User: The target is the bacterial small ribosomal subunit protein bS20: MANTKQAKKRVRQAEKHRQHNASMRSMLRTYIKKVAAAITTGDQQVALSALREATPVIDSMVNKKIIHRNKAARHKSRLTAHIKKMGEQSSAAASK

The starting design is an antibody Fv: VH: EVQLQESGPSLVKPSQTLSLTCSVTGDSVTSDVWSWIRKFPGNKLEYMGYINKEGTTHYHPSLKSRISITRDTSKNQYYLQLNSVTTEDTATYYCASNTRFVWGAGTTVTVSS VL: DIVLTQSPATLSVTPGDSVSLSCRASQSVQDILHWYQQKSHESPRLLIKYASQRASGIPSRFSGSGSGTDFTLSINSVETEDFGMYFCQQRLSLPATFGGGTKLEIK

Folding the sequences together gives this model.
């Protein structure tokens, strides 16, 4: 029956898809690390620029269904909020 | 309350180096991102560059070959050097705190023979 | 570089008028857009940060709106001390850039 050849092809295709998805997640992790590194320096403009470079990568992963849209939205939102917080003085010190 | 004050020459000849000092009070020069901004005749503003908390600099691409921003933590100052000036570098120069959005009073520099 | 286009270049008004100033970006700056006022012989003063957040000490007649590429600074009932230059600035993309300014002047 043709099922044995189709089964072997499906195993090979599944392994290629798994390796591709792992590579894409590693690439995403690299872009996120660049944003995190920029945040550590205290340099908001570099951090925002790094996030802007990462955004199309995140969006591509949603389109390829490697990550869920809601997870991508939370990632972008959380990073943006953290970066904006870098540009603010503590309001507790000012509020007396 | 952070205060910034620019100082330096008001007149520089073409081809010379423009050197300006920003004196920072009320905060450490290592505790913020500090920038230089200039305003040309005709009210055009240009963000020239900055030095971040770790001392790393970022410059406007059009100035990258001629600009240097440095700091001296012991004097709590940071500096602008702009090499090979022309009359097109005539402007009011401001130092500024990026995170507080506070600007110095500005210093007008004329590049003229 | 992200180009910010401010319009109109000059806005002539009578005190008490309400006005809107436009800033348009050549590409999205999200809400990383700030508004400054500069009066004659003064340094710029921050009015609005992050498109809509009024800075400390700024009167409530100033407000900002917009995101992405289209931004508006609104002044409700212009007062005589409001005349001067207004600039928008984006800090999303390096290099940070300013708009060309709008001059608010008495009619």

How does it sit on the target?

Model: All structures and outcomes here are computed predictions, not laboratory measurements. Numbering is sequential along each chain, with antibody residues marked heavy or light.

Heavy Tyr50 and Asn52 hydrogen-bond to Asp43 in a target loop. On the adjoining helix, target Gln44 and Gln45 hydrogen-bond to light Tyr50 and heavy Tyr47 respectively, while target Leu48 rests against light Ile32 and Leu92. Light Asp31 forms a salt bridge with target Lys84.

User: Light Leu94 lies against target Gln45 and Val46. What happens to binding in the L94R mutant?

Model: It likely stays put, so the starting design remains the running best. Arginine still meets target Gln45 but loses Val46, suggesting that the latter contact is dispensable.

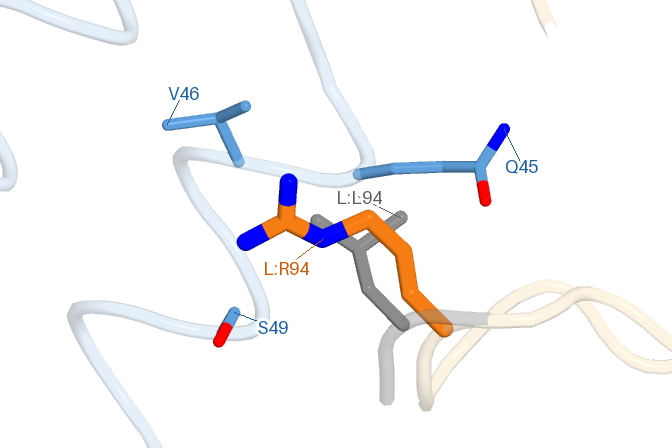
Light L94R is shown with the old side chain gray, the new one orange, and target Gln45, Val46 and Ser49 blue. Each close-up shows one of several predicted models, with close polar atoms joined by dashes; some don't hold up in repeat predictions, and the text doesn't count them.

User: Light Arg91 only grazes target Gln45 and Leu48. Does R91G do anything to binding at all?

Model: Yes, it is predicted to weaken it, and arginine stays. No reliable pose emerges, so contacts cannot explain the loss. Glycine may make the light CDR3 loop too flexible.

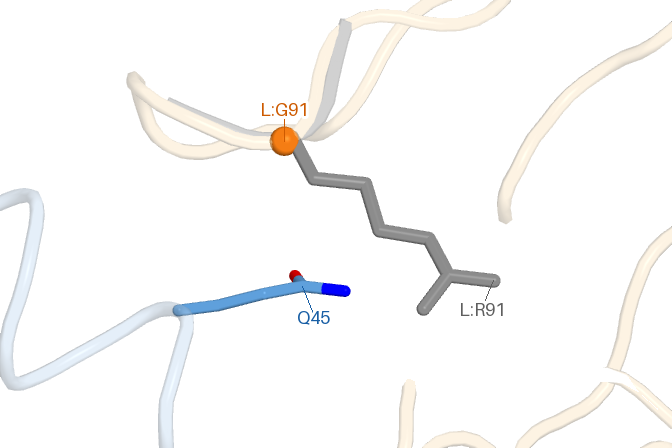
Light R91G is shown with target Gln45.

User: Light Ile32, in CDR1, touches target Leu48. Does I32R improve binding, or is it a liability?

Model: It's a severe predicted liability and is dropped. The mutant cannot be placed on the target with confidence. Possibly a charged side chain is costly to bury beside that leucine.

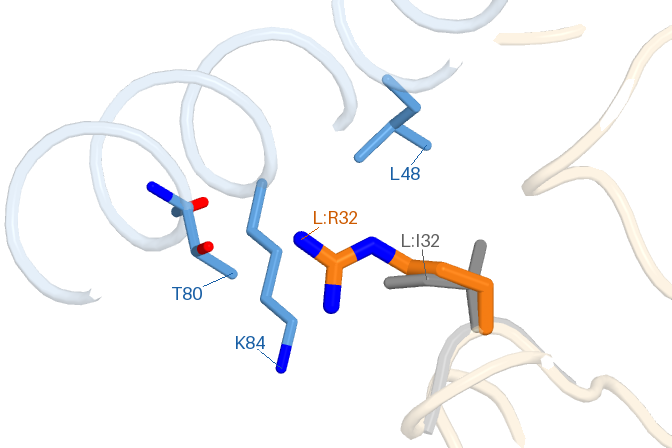
Light I32R is overlaid on the earlier design's pose, with target Leu48, Thr80 and Lys84.

User: Light Leu92, in CDR3, contacts target Leu48 and Arg52. Is the L92W mutant going to bind the target worse?

Model: No, it is expected to bind better, and it becomes the running best. Tryptophan keeps both contacts and reaches target Leu51. Its broad ring probably covers the helix more fully, although the pose also shifts, so the gain may not be purely local.

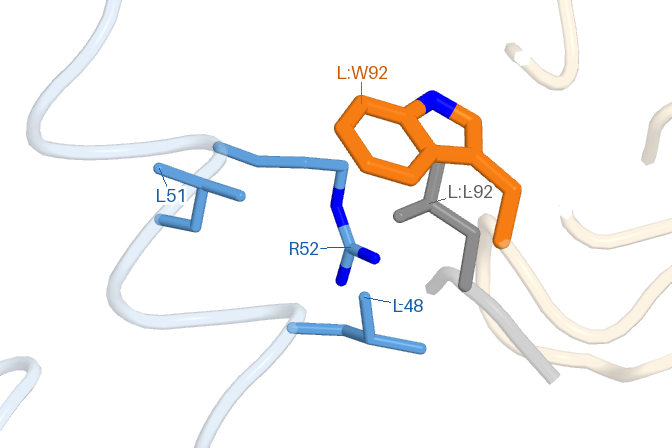
Light L92W is shown with target Leu48, Leu51 and Arg52.

User: Heavy Glu54, in CDR2, now just brushes target Thr41. Is E54L harmful or helpful?

Model: Neither, by the prediction, so glutamate stays. Leucine settles against target Thr41, and heavy Tyr47 regains its hydrogen bond to target Gln45, without a net benefit. The negative charge seems unnecessary here.

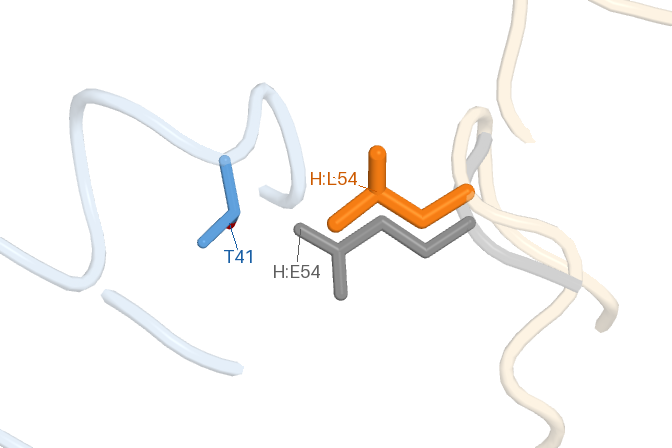
Heavy E54L is shown with target Thr41.

User: Light Ile32 still rests on target Leu48. What happens to binding in the I32F mutant?

Model: It is predicted to go up, and I32F joins L92W in the running best. Phenylalanine touches target Gln44, Leu48, Thr80, Ile83 and Lys84. Elsewhere, heavy Glu54 closes on target Thr41, and light Trp92 loses target Leu51. The uncharged ring plausibly fills a space between the two helical stretches that isoleucine underfills and arginine suits poorly.

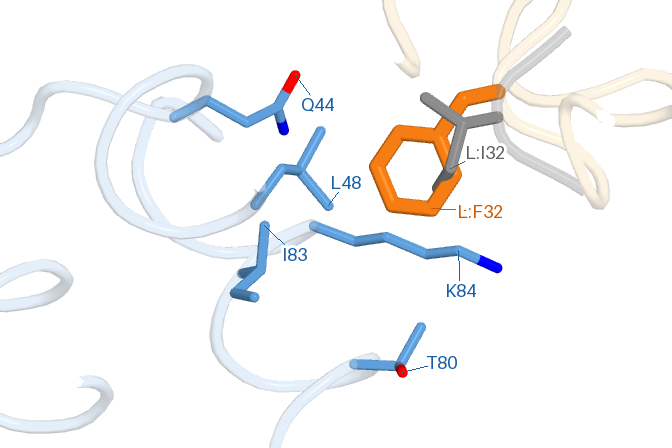
Light I32F is shown with target Gln44, Leu48, Thr80, Ile83 and Lys84.

User: Heavy His58 makes only glancing contact with target Asp43 and Val46. Does H58N do anything to binding at all?

Model: Not really, it's modelled as neutral and is not kept. Asparagine has no lasting target contact, while light Lys49 gains a salt bridge to target Glu88. The histidine looks peripheral.

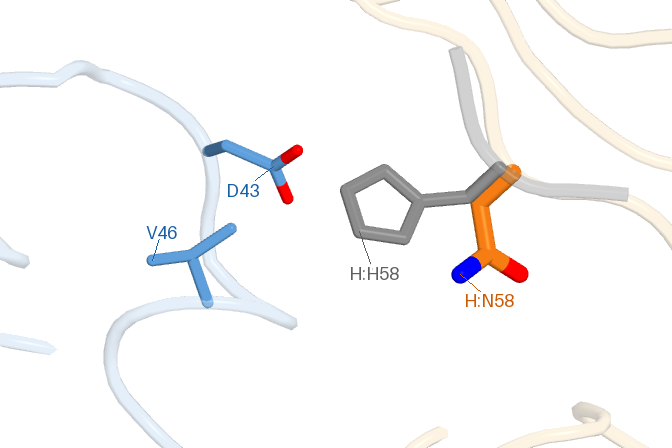
Heavy H58N is shown with target Asp43 and Val46.

User: Heavy Arg100, in CDR3, hardly reaches target Gln89. Does R100N improve binding, or is it a liability?

Model: Neither; predicted binding is about the same, and the running best stands. Asparagine finds no steady partner on the target, but there is probably little to lose.

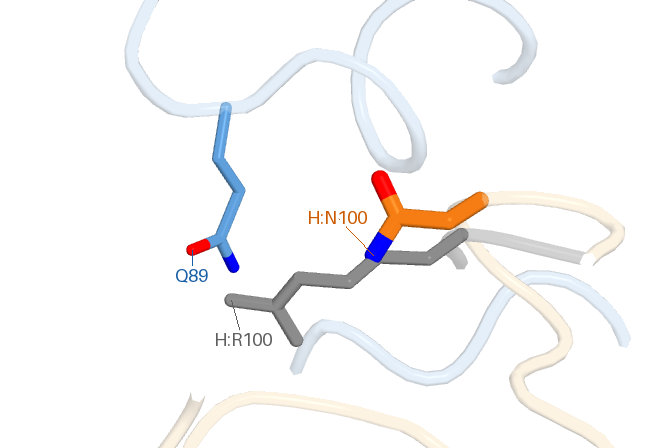
Heavy R100N is shown with target Gln89.

User: Light Trp92 lies across target Leu48 and Arg52, and its backbone hydrogen-bonds to that arginine. Is the W92T mutant going to bind worse?

Model: Yes, it is predicted to, so tryptophan stays. Threonine keeps the backbone bond and the Leu48 contact but no longer packs against target Arg52. Target Gln45 loses its packing with heavy Tyr50 and trades a hydrogen bond from light Arg91's backbone for packing with that residue. Heavy Val33 and Lys53 pick up target Gly42 and Thr41 respectively, apparently without compensating. Threonine seems too small to cover this patch.

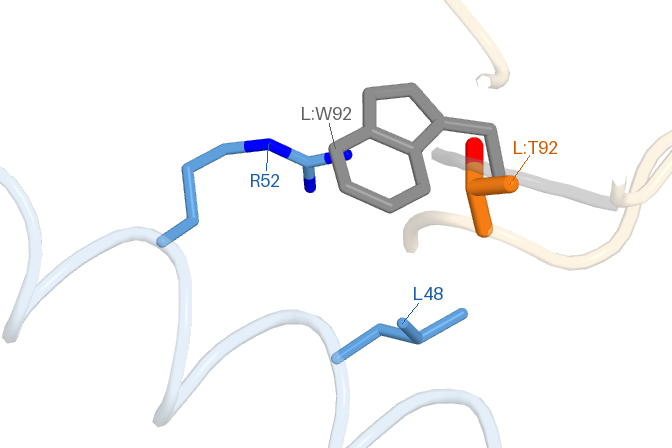
Light W92T is shown with target Leu48 and Arg52.

User: Heavy Glu54 currently rests against target Thr41. Is E54D harmful or helpful?

Model: Harmful, according to the prediction, and it is set aside. Aspartate keeps the charge but is one carbon shorter and loses steady contact. Since leucine touches the threonine and is tolerated, making that contact may matter more than charge.

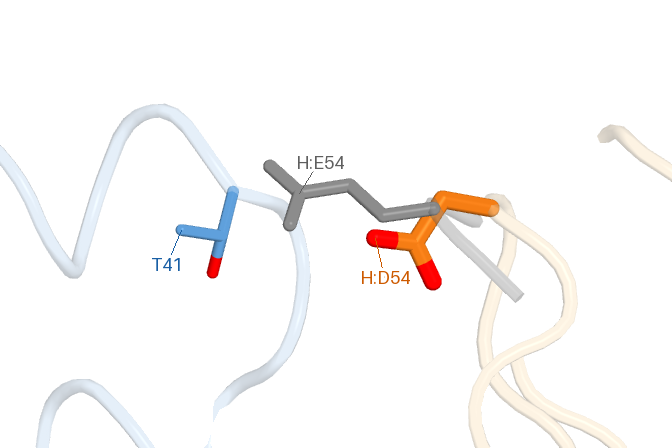
Heavy E54D is shown with target Thr41.

User: Heavy Thr99, in CDR3, sits against target Gly87. What happens to binding in the T99Y mutant?

Model: Predicted binding goes up, making this the running best. Tyrosine contacts target Gly42, Gln44, Met86 and Gly87, and hydrogen-bonds to the backbone of Gly42 and Gln44. The ring likely spans the gap from helix to loop, with its hydroxyl, which can both donate and accept, anchoring the tip.

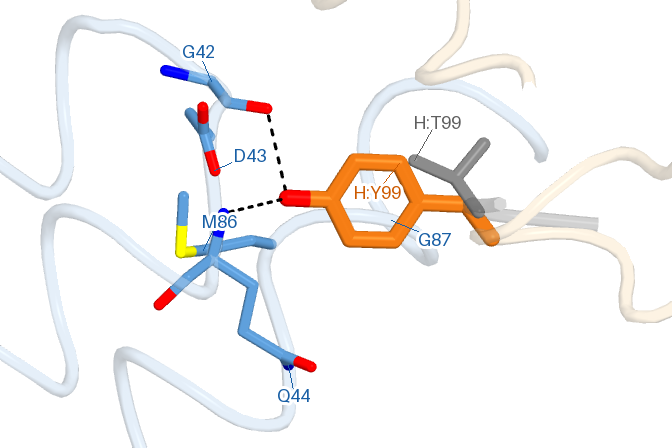
Heavy T99Y is shown with target Gly42, Asp43, Gln44, Met86 and Gly87.

User: Light Asp31 has a salt bridge to target Lys84. Does D31S do anything to binding at all?

Model: Not really, the computed effect is neutral, so aspartate remains. Serine hydrogen-bonds to the same lysine, suggesting that a polar partner is enough.

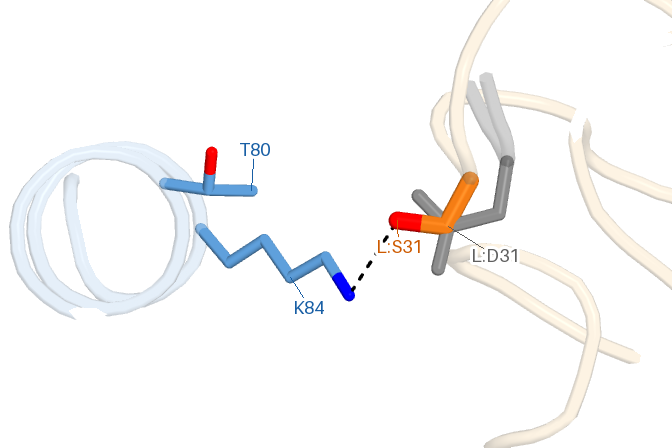
Light D31S is shown with target Thr80 and Lys84.

User: Light Leu94 now leans on target Gln45 alone. Does L94T improve binding, or is it a liability?

Model: Neither; it's predicted to be neutral and is not carried forward. Threonine keeps that contact, as arginine does, so the position appears to accept quite different chemistries.

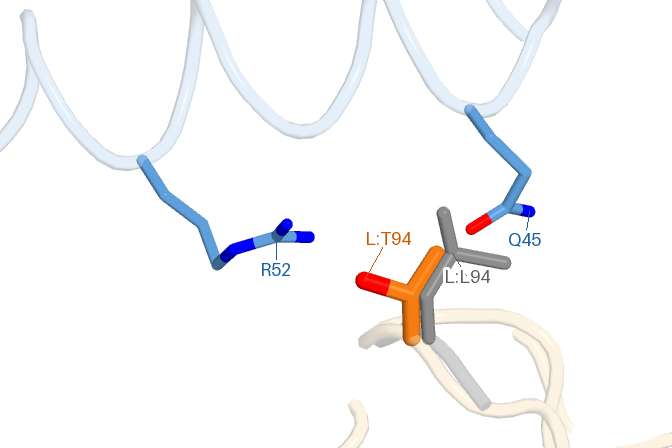
Light L94T is shown with target Gln45 and Arg52.

User: Light Tyr50, in CDR2, hydrogen-bonds to target Gln44 and lies along target Lys84. Is the Y50E mutant going to bind worse?

Model: Yes, weaker binding is expected, and tyrosine stays. Glutamate still touches the lysine, but forms no salt bridge and loses the bond to target Gln44. Light Phe32 also loses target Ile83, and light Arg91 its backbone bond to target Gln45. These losses presumably outweigh new contacts from heavy Tyr47, His58 and Tyr99 to target Gln45, Val46 and Ser90 respectively.

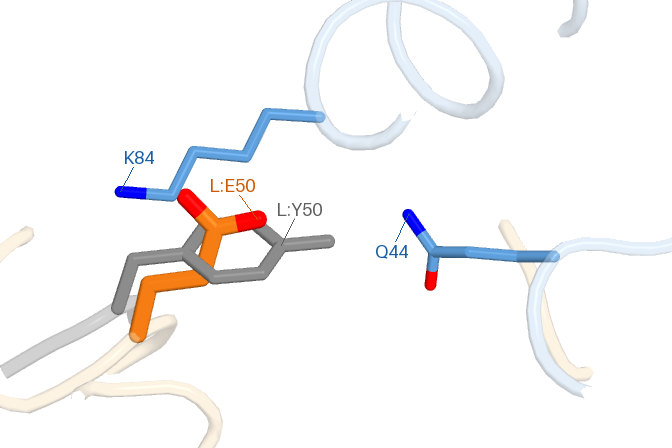
Light Y50E is shown with target Gln44 and Lys84.

User: With light Tyr50 still engaging target Gln44 and Lys84, is Y50W harmful or helpful?

Model: Harmful, as modelled, so the running best is unchanged. Tryptophan preserves the lysine contact but not the hydrogen bond to target Gln44. Two very different replacements share that loss, which points to a role for tyrosine's hydroxyl.

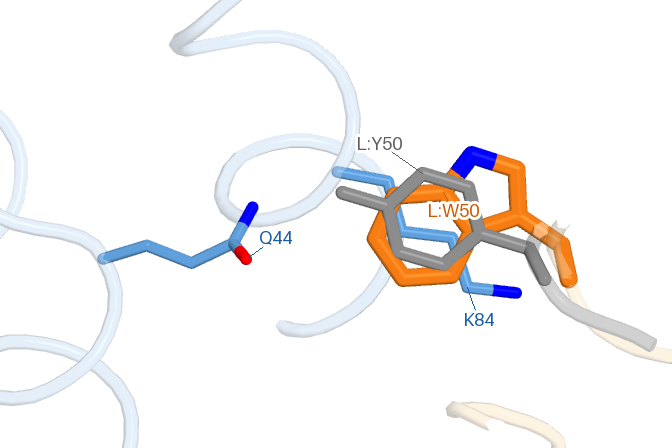
Light Y50W is shown with target Gln44 and Lys84.

User: Light Ser93 only skims target Gln45 and Arg52. What happens to binding in the S93D mutant?

Model: It is expected to stay put, and serine is retained. Aspartate lies against target Arg52 and forms a salt bridge with it. The cost of stripping water from both charges may cancel their attraction.

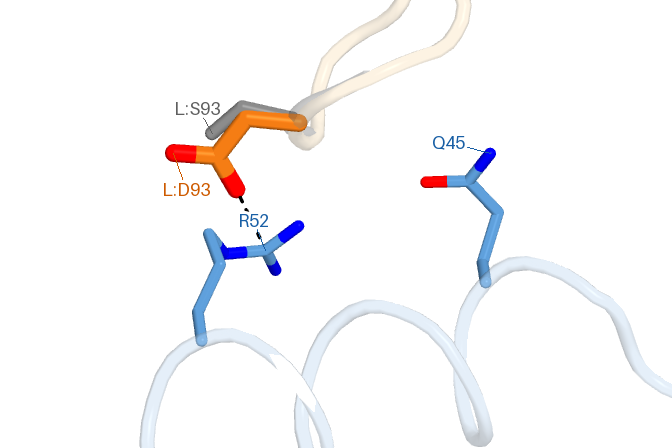
Light S93D is shown with target Gln45 and Arg52.

User: Which design is best overall?

Model: The one combining light L92W, light I32F and heavy T99Y. It is predicted to bind far better than the start, with moderate confidence in the modelled interface.

Its sequence is: VH: EVQLQESGPSLVKPSQTLSLTCSVTGDSVTSDVWSWIRKFPGNKLEYMGYINKEGTTHYHPSLKSRISITRDTSKNQYYLQLNSVTTEDTATYYCASNYRFVWGAGTTVTVSS VL: DIVLTQSPATLSVTPGDSVSLSCRASQSVQDFLHWYQQKSHESPRLLIKYASQRASGIPSRFSGSGSGTDFTLSINSVETEDFGMYFCQQRWSLPATFGGGTKLEIK

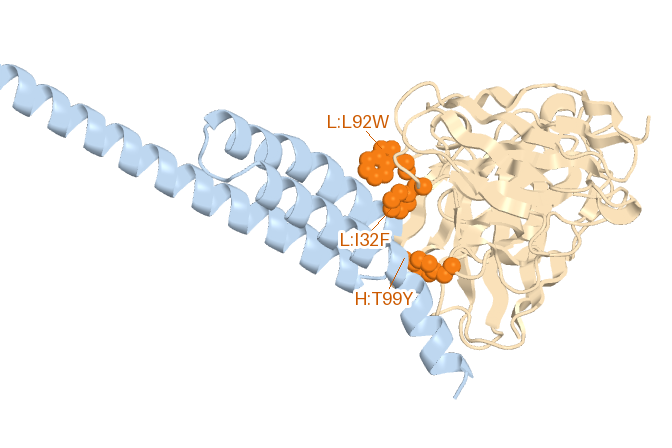
The whole final complex is shown with the target pale blue, the binder pale orange and the replaced side chains as orange spheres.

User: What does this target want from a binder?

Model: The predictions favor aromatic side chains that cover its helices and reach the neighboring loop. Light Phe32 fits among target Leu48, Thr80, Ile83 and Lys84, light Trp92 covers target Leu48 and Arg52, and heavy Tyr99 links target Met86 and Gly87 to the backbone of Gly42 and Gln44.

They also favor keeping light Tyr50 for its hydrogen bond to target Gln44, and a side chain at heavy 54 that can reach target Thr41. Heavy Tyr50 and Asn52 hold target Asp43 in both the starting and final designs, though no replacement tests them. There appears to be more freedom at light 31, 93 and 94 and heavy 58 and 100, and an extra salt bridge need not help.

The predictions argue against arginine at light 32, glycine at light 91, glutamate or tryptophan at light 50, and shrinking light 92 to threonine or heavy 54 to aspartate.